Student: The target is the SSB domain of single-stranded DNA-binding protein from Rickettsia prowazekii: LNKVILIGNVGRDPEIRTTGEGKKIINLSLATTETWKDRITSERKERTEWHRVVIFSEGLVSIVERYVTKGSKLYIEGSLQTRKWNDNSGQEKYTTEVVLQNFNSQL

The starting design is an antibody Fv: VH: QVQLQESGPGLVKPSQTLSLTCSFSGFSLSSGKDRLGWIRQPSGKGLEWLAYIDYHGKTYYNPSLKSRLTISKDTSKNQVSLKITSVTAADTAVYFCARYRNYYVAYWGQGTLVTVSS VL: DIQMTQSTSSLSASVGDRVTITCRASQRISDYLAWYQQKPGKAVKLLIYYADDLQSGVPSRFSGSGSGTDYTLTISSLQQEDFATYFCQQHKSAPWTFGQGTKLEIK

Backbone model:
């Protein structure tokens, strides 16, 4: 099983790009925030994690392009994918992304 | 308050390079949905997309003209520029600076006429 | 490449008329269609995007409709200032292509 479920806020307007064949692909950043109370100091603490979400499906792309903006609160379902790339010095790098399968807007 | 102002040479001789500049204000390229680019209209004819540049600085060109086009931006001057090499009479047109939202044009400049004539 | 066709190159109408302008795509464009208004000596103006979303500041007498390959711009009660040339544009896939235009003239 490869399933990721996230509820969070879009950090900036989704980035839309086209492939060499003209097909649209969307990248977005989704923030999930956890808060708790420090057991010793009683201070409110928070931790935000940023998730790279990529969208390939034409159906999902069309909805995200039209309706999703910075600050949108989303419930998403997807799967993890890790891709390999080379940086400017030729060193191999790995990036893990969530490939979107489903989403809902929770406003 | 979004403003786009084209400037160009008016007249260019065949085989020369056409250079155009667009000065913009009232917005910034800070969103993955924003693009700046160029569209042209030959006299009495339809509109033709030429090129745009996204907020990362990546360039995209109409394949039919790709070998002759260069788009660039100067963020410090709020300018986007287009060069077209080896011009012919077919390049005579009104040239529009365009601010895209996603892949539709939210704001257009007034246009600048460029005539290619010996 | 997606070709956009406006089969009517010019159209005559009177102030107060209901006017429709049509646009056909050579393949399905998933409501990725924009409408523009062009008047001599003036900047081109966006009217409609995503087939039926009205751009801010555009009068409500303008509306868009259609799906698949066939799209329509409607002016419900023509005003003197609406005499112009109207272009459609698909925004589904590169290269971004426009219709040839429909000139709306006073009768």
């Amino acid at each position: 099983l490869n399933k990721v479920i996230l509820i969070g806020n879009v950090g900036r307007d989704p980035e839309i790009r086209t492939t060499g064949e003209g097909k649209k692909i969307i990248n977005l950043s989704l923030a999930t925030t956890e808060t708790w109370k420090d057991r010793i100091t009683s201070e409110r603490k928070e931790r935000t994690e940023w998730h790279r979400v990529v969208i390939f499906s034409e159906g999902l792309v069309s909805i995200v392009e039209r309706y999703v903006t910075k600050g949108s609160k989303l419930y998403i379902e997807g799967s993890l994918q890790t891709r390999k790339w080379n940086d400017n010095s030729g060193q191999e790098k790995y990036t893990t992304e969530v490939v979107l399968q489903n989403f809902n807007s929770q406003l | 308050q979004v403003q786009l102002q084209e400037s160009g040479p008016g007249l260019v001789k065949p085989s020369q390079t056409l250079s155009l500049t667009c000065s913009f204000s009232g917005f910034s390229l800070s969103s993955g949905k924003d693009r700046l680019g160029w569209i042209r209209q030959p006299s009495g004819k339809g509109l033709e997309w030429l090129a745009y540049i996204d907020y990362h600085g990546k360039t995209y060109y109409n394949p039919s003209l790709k070998s002759r086009l260069t788009i660039s931006k100067d963020t410090s001057k709020n300018q986007v520029s287009l060069k077209i090499t080896s011009v012919t009479a077919a390049d005579t047109a009104v040239y529009f600076c365009a601010r895209y939202r996603n892949y539709y044009v939210a704001y257009w400049g007034q246009g600048t006429l460029v005539t290619v004539s010996s | 490449d997606i070709q956009m066709t406006q089969s009517t190159s010019s159209l005559s109408a009177s102030v107060g008329d209901r006017v429709t302008i049509t646009c056909r795509a050579s393949q399905r464009i998933s409501d990725y269609l924009a409408w523009y208004q062009q008047k001599p000596g003036k900047a081109v103006k966006l009217l409609i995007y995503y087939a039926d979303d009205l751009q801010s500041g555009v009068p409500s007498r303008f509306s868009g409709s259609g799906s698949g390959t066939d799209y329509t711009l409607t002016i419900s009660s023509l005003q003197q200032e609406d005499f112009a040339t109207y272009f459609c544009q698909q925004h589904k896939s590169a290269p971004w292509t426009f219709g040839q235009g429909t000139k709306l003239e006073i009768k």

How does it sit on the target?

Tutor: Every structure and binding change here is computed, not measured, and numbering runs sequentially along each chain. VH meets the target around Asp13 and the strand from Glu15 to Thr18. VL lies against helical target residues Glu58, Ser62, Glu65 and Arg66, and both chains touch target Thr18 and Lys24. This design is our reference until a mutant outranks it.

Student: Does the VH Gly32 to Glu mutant hold the target more tightly?

Tutor: Seemingly not; its predicted grip stays similar. This CDR-H1 glycine only grazes the target. Glutamate forms a salt bridge with target Arg12 but also presses against the negative Glu15, so attraction and repulsion may cancel. Glycine stays.

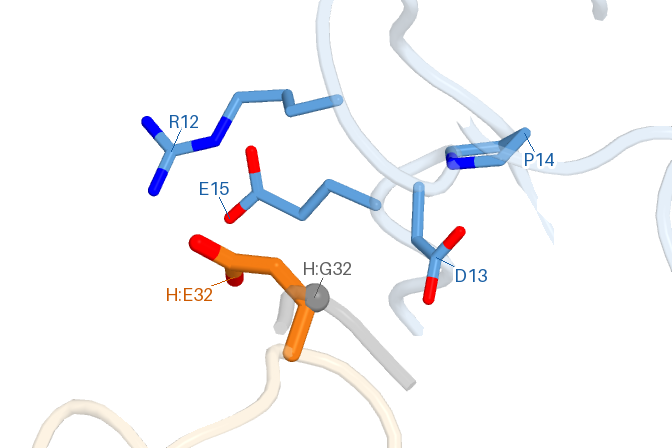
VH Gly32 to Glu, with the old residue gray, the new one orange, and target Arg12, Asp13, Pro14 and Glu15 blue. The close-ups each come from a single predicted structure, whose polar contacts are dashed; the text follows the consensus of the predictions, so the two can differ.

Student: Which way does affinity move with VH Lys33 to His?

Tutor: Downward, in the prediction. Lysine rests against target Asp13 and hydrogen-bonds to the backbone of Val68. Histidine cannot be placed reliably, so it is only a guess that it is too short to do the same. The reference is unchanged.

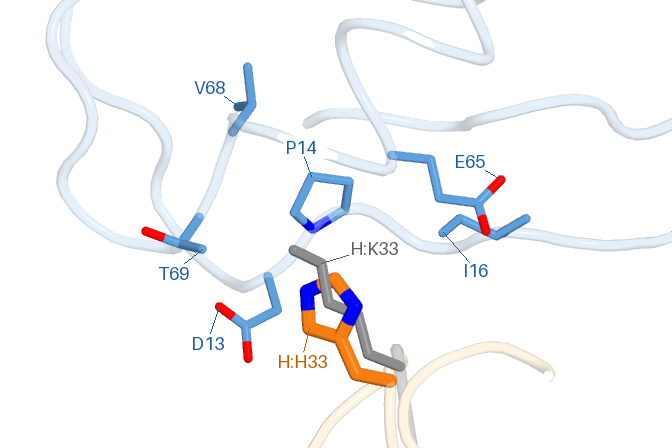
VH Lys33 to His, with target Asp13, Pro14, Ile16, Glu65 and Val68.

Student: How would you characterise VL Asp53 to Gln?

Tutor: Neutral: predicted binding is about the same. This CDR-L2 position loses its salt bridge to target Arg66, as does neighbouring VL Asp52. Those bridges may contribute little, or new CDR-H1 hydrogen bonds to the target backbone may compensate. Aspartate remains.

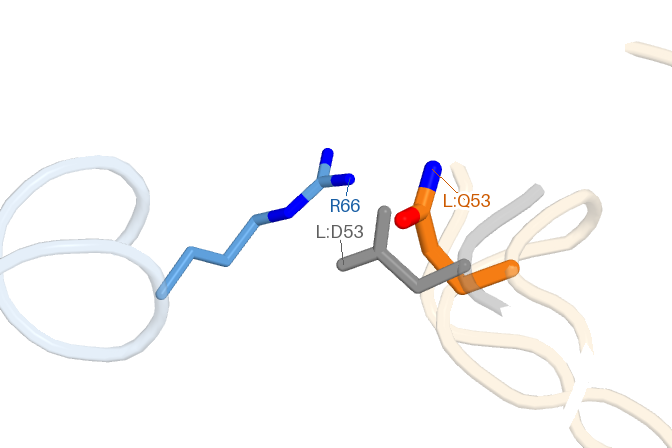
VL Asp53 to Gln, with target Arg66.

Student: Does VH His56 to Asp tighten the hold?

Tutor: Seemingly yes, by a large predicted margin. In CDR-H2, histidine touches and hydrogen-bonds to target Glu15. Aspartate instead makes a salt bridge with target Arg17, which appears to outweigh the like charge of Glu15 nearby. VH Gly32 also gains a backbone hydrogen bond with target Ile16. This mutant becomes the reference.

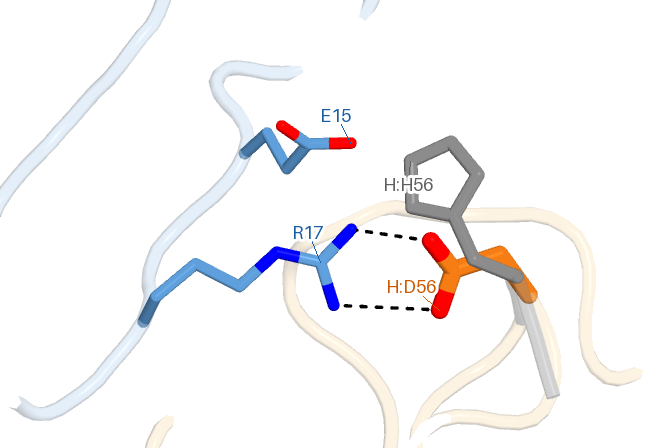
VH His56 to Asp, with target Glu15 and Arg17.

Student: Where does affinity go with VH Lys33 to Arg?

Tutor: Upward, as modelled. In the current reference, lysine lies against target Pro14 and Ile16 and hydrogen-bonds to the backbones of Glu65 and Val68. Arginine keeps all that, adds a bond to the target's Val64 backbone, and packs against Asp13 and Glu65. Its broad guanidinium group probably suits the carbonyl oxygens clustered near the helix end. Arg33 joins Asp56 in the reference.

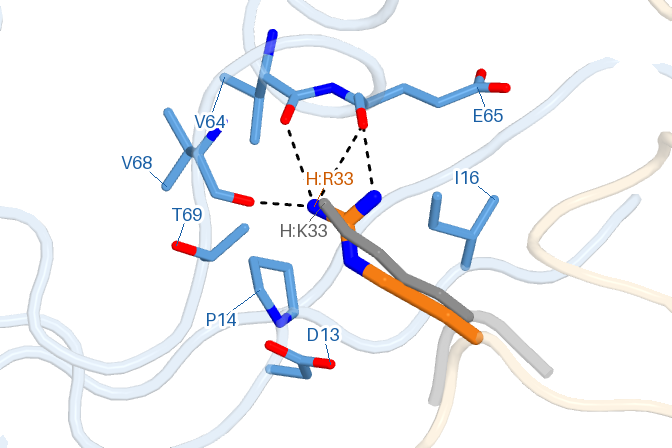
VH Lys33 to Arg, with target Asp13, Pro14, Ile16, Val64, Glu65 and Val68.

Student: What is the effect of VL Ser93 to Leu?

Tutor: Neutral, with computed binding essentially unaltered. Serine in CDR-L3 scarcely reaches target Gly22, whereas leucine rests on Gly22 and Lys23. That surface may offer too little burial to reward a hydrophobic side chain. Serine is retained.

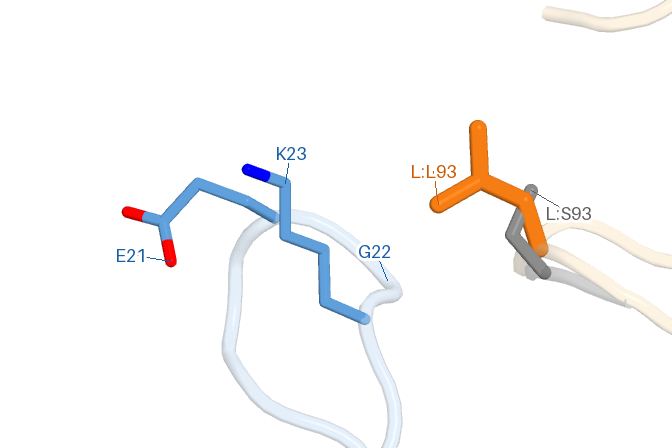
VL Ser93 to Leu, with target Glu21, Gly22 and Lys23.

Student: Does the VH Tyr103 to Phe mutant grip more firmly?

Tutor: Seemingly yes, though the predicted gain is slight. The CDR-H3 tyrosine sits against target Ile16, Thr18 and Lys24 and hydrogen-bonds to the Ile16 backbone. Phenylalanine gives up that bond, keeps the packing and extends it to target Arg17. The ring's fit apparently matters more than the hydroxyl. The reference now carries Phe103 too.

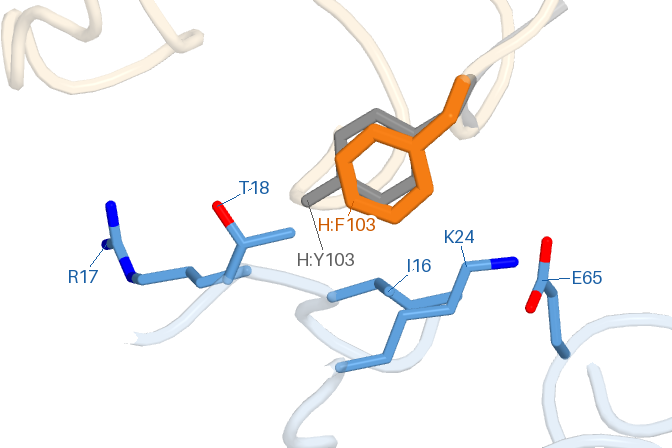
VH Tyr103 to Phe, with target Ile16, Arg17, Thr18 and Lys24.

Student: In which direction does VH Tyr60 to Lys move affinity?

Tutor: Neither; the prediction stays put. Tyrosine brushes target Arg17 and Thr18, while lysine hydrogen-bonds to Thr18 and the backbone of Thr19. Such bonds may only just repay the cost of displacing water and restraining a flexible side chain. Tyrosine stays.

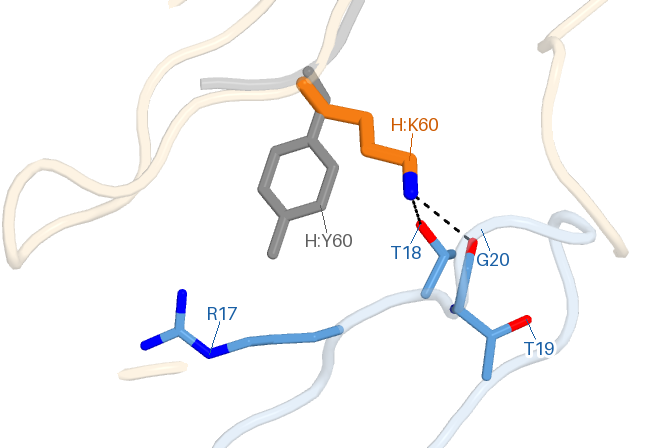
VH Tyr60 to Lys, with target Arg17, Thr18 and Thr19.

Student: How does VL Tyr32 to Asp affect binding?

Tutor: It is predicted to be neutral. The CDR-L1 tyrosine lies on target Ser62 and Glu65, hydrogen-bonding to the latter. Aspartate trades this for a salt bridge with target Lys24, while bringing negative charge near Glu65. The exchange seems roughly even and is not carried forward.

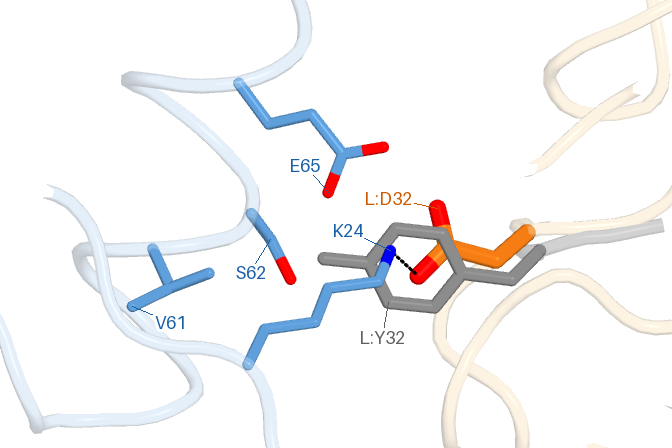
VL Tyr32 to Asp, with target Lys24, Ser62 and Glu65.

Student: Is the hold any tighter with VL Ala94 to Ser?

Tutor: Seemingly not; the modelled grip is similar. Both residues touch target Gly22 and bond to it backbone to backbone, an interaction that needs no hydroxyl. The reference keeps alanine.

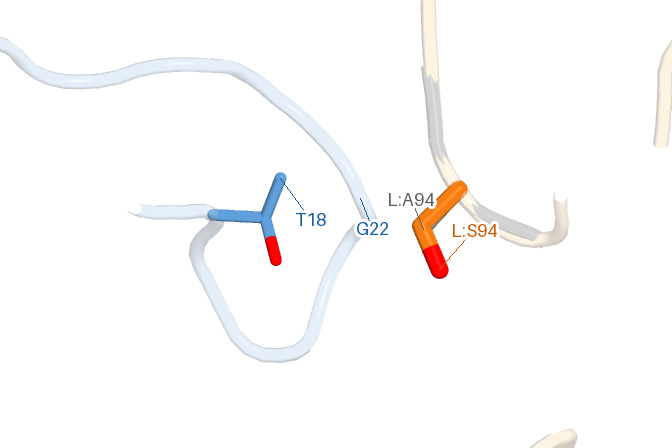
VL Ala94 to Ser, with target Thr18 and Gly22.

Student: Which way does VH Gly32 to Trp take affinity?

Tutor: Downward, and the predicted drop is large. Tryptophan packs against target Pro14, Glu15 and Ile16, but glycine's backbone hydrogen bond with Ile16 disappears. VH Ser31 also loses its bond to target Asp13, and VH Arg33 its packing against Asp13 and Pro14. Since glutamate is tolerated here in the starting design, the likely trouble is the bulky ring displacing the loop. Glycine remains.

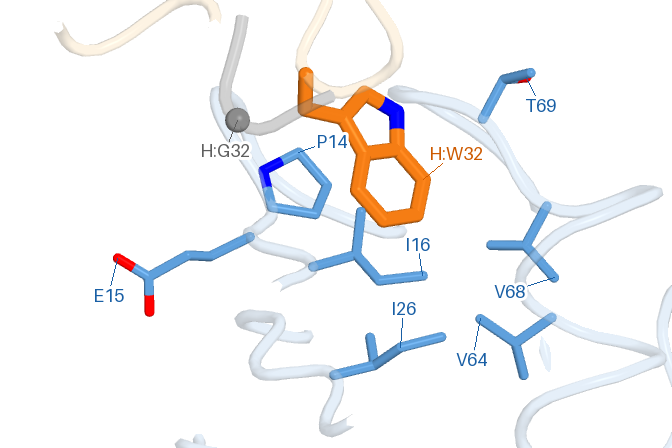
VH Gly32 to Trp, with target Pro14, Glu15 and Ile16.

Student: How would you describe the effect of VH Lys58 to Tyr?

Tutor: Neutral: expected binding hardly changes. Either side chain rests against target Arg17, and no other contact shifts, suggesting that charge matters little here. The reference stands.

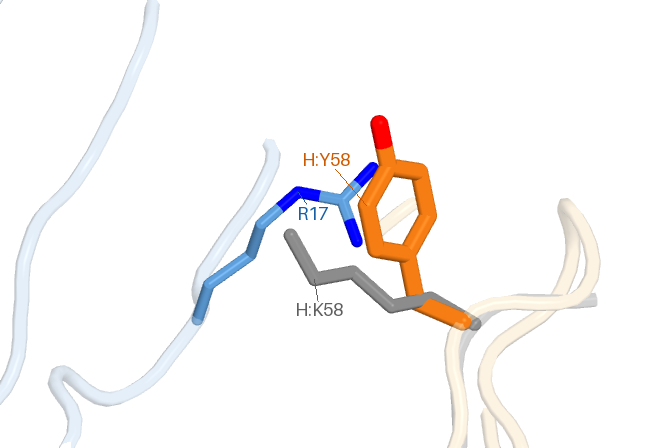
VH Lys58 to Tyr, with target Arg17.

Student: Does the VL Tyr32 to Leu mutant hold on more tightly?

Tutor: Seemingly not; its computed grip stays similar. Leucine loses tyrosine's hydrogen bond to target Glu65 and only skims the helix, though hydrogen bonds appear elsewhere. Together with the aspartate result, this suggests the ring is dispensable. With no gain, tyrosine stays.

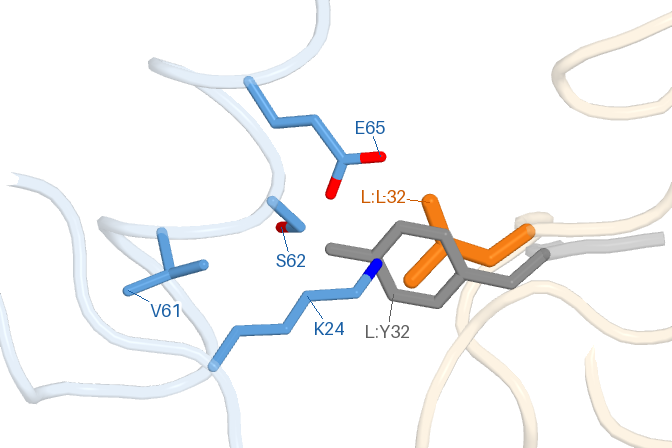
VL Tyr32 to Leu, with target Lys24, Ser62 and Glu65.

Student: Where does affinity move with VL Ala94 to Asn?

Tutor: Nowhere much, according to the prediction. Asparagine loses alanine's backbone bond and close fit with target Gly22, and VL Lys92 loses its salt bridge to target Glu58. VL Tyr50 gains a backbone bond to target Arg66, but the contacts do not clearly explain why the losses cost so little. Alanine is kept.

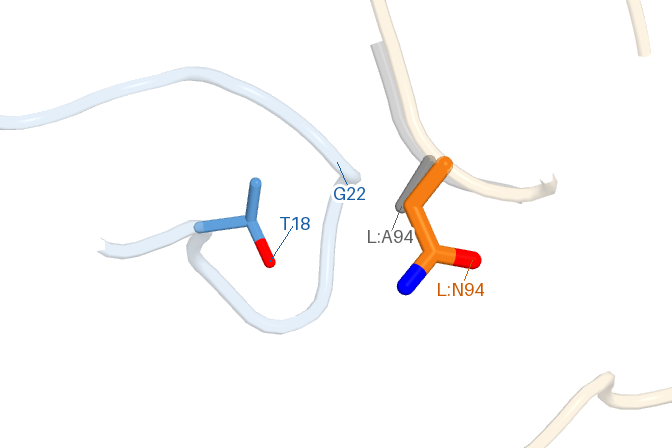
VL Ala94 to Asn, with target Thr18 and Gly22.

Student: Which design comes out best overall?

Tutor: The one combining VH His56 to Asp, VH Lys33 to Arg and VH Tyr103 to Phe, with VL unchanged. Its interface is confidently modelled, and it is predicted to bind far better than the start. Its sequence is: VH: QVQLQESGPGLVKPSQTLSLTCSFSGFSLSSGRDRLGWIRQPSGKGLEWLAYIDYDGKTYYNPSLKSRLTISKDTSKNQVSLKITSVTAADTAVYFCARYRNFYVAYWGQGTLVTVSS VL: DIQMTQSTSSLSASVGDRVTITCRASQRISDYLAWYQQKPGKAVKLLIYYADDLQSGVPSRFSGSGSGTDYTLTISSLQQEDFATYFCQQHKSAPWTFGQGTKLEIK

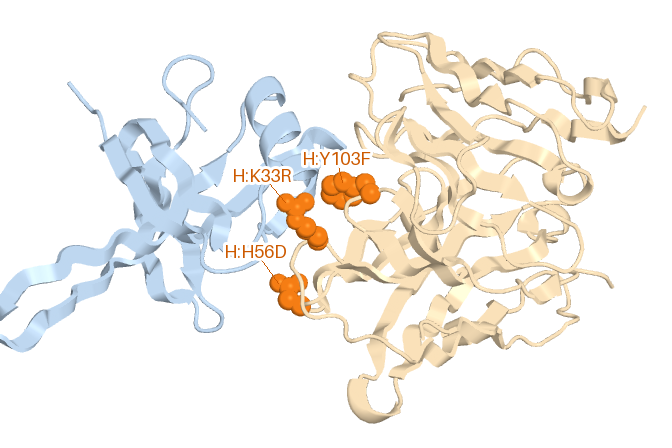
The whole final complex, with the target pale blue, the binder pale orange, and side chains that differ from the start as orange spheres.

Student: So what does this target want from a binder?

Tutor: The predictions favour a close VH fit along the target's strand and the nearby helix end. The largest gain comes from aspartate at VH 56, which joins VH Asp54 in pairing with target Arg17. At VH 33 they favour a long, positive hydrogen-bond donor reaching the backbone of target Val64, Glu65 and Val68, with arginine ahead of lysine. At VH 103 they slightly prefer phenylalanine to tyrosine as the ring over target Ile16, Thr18 and Lys24.

VL supplies contacts to target Gly22, Lys24 and the helix, but every mutation tried there is roughly neutral, so an extra contact alone does not promise better predicted binding. The predictions argue against histidine at VH 33 and, most strongly, against a bulky ring at VH 32, where glycine lets the binder's backbone pair with that of target Ile16.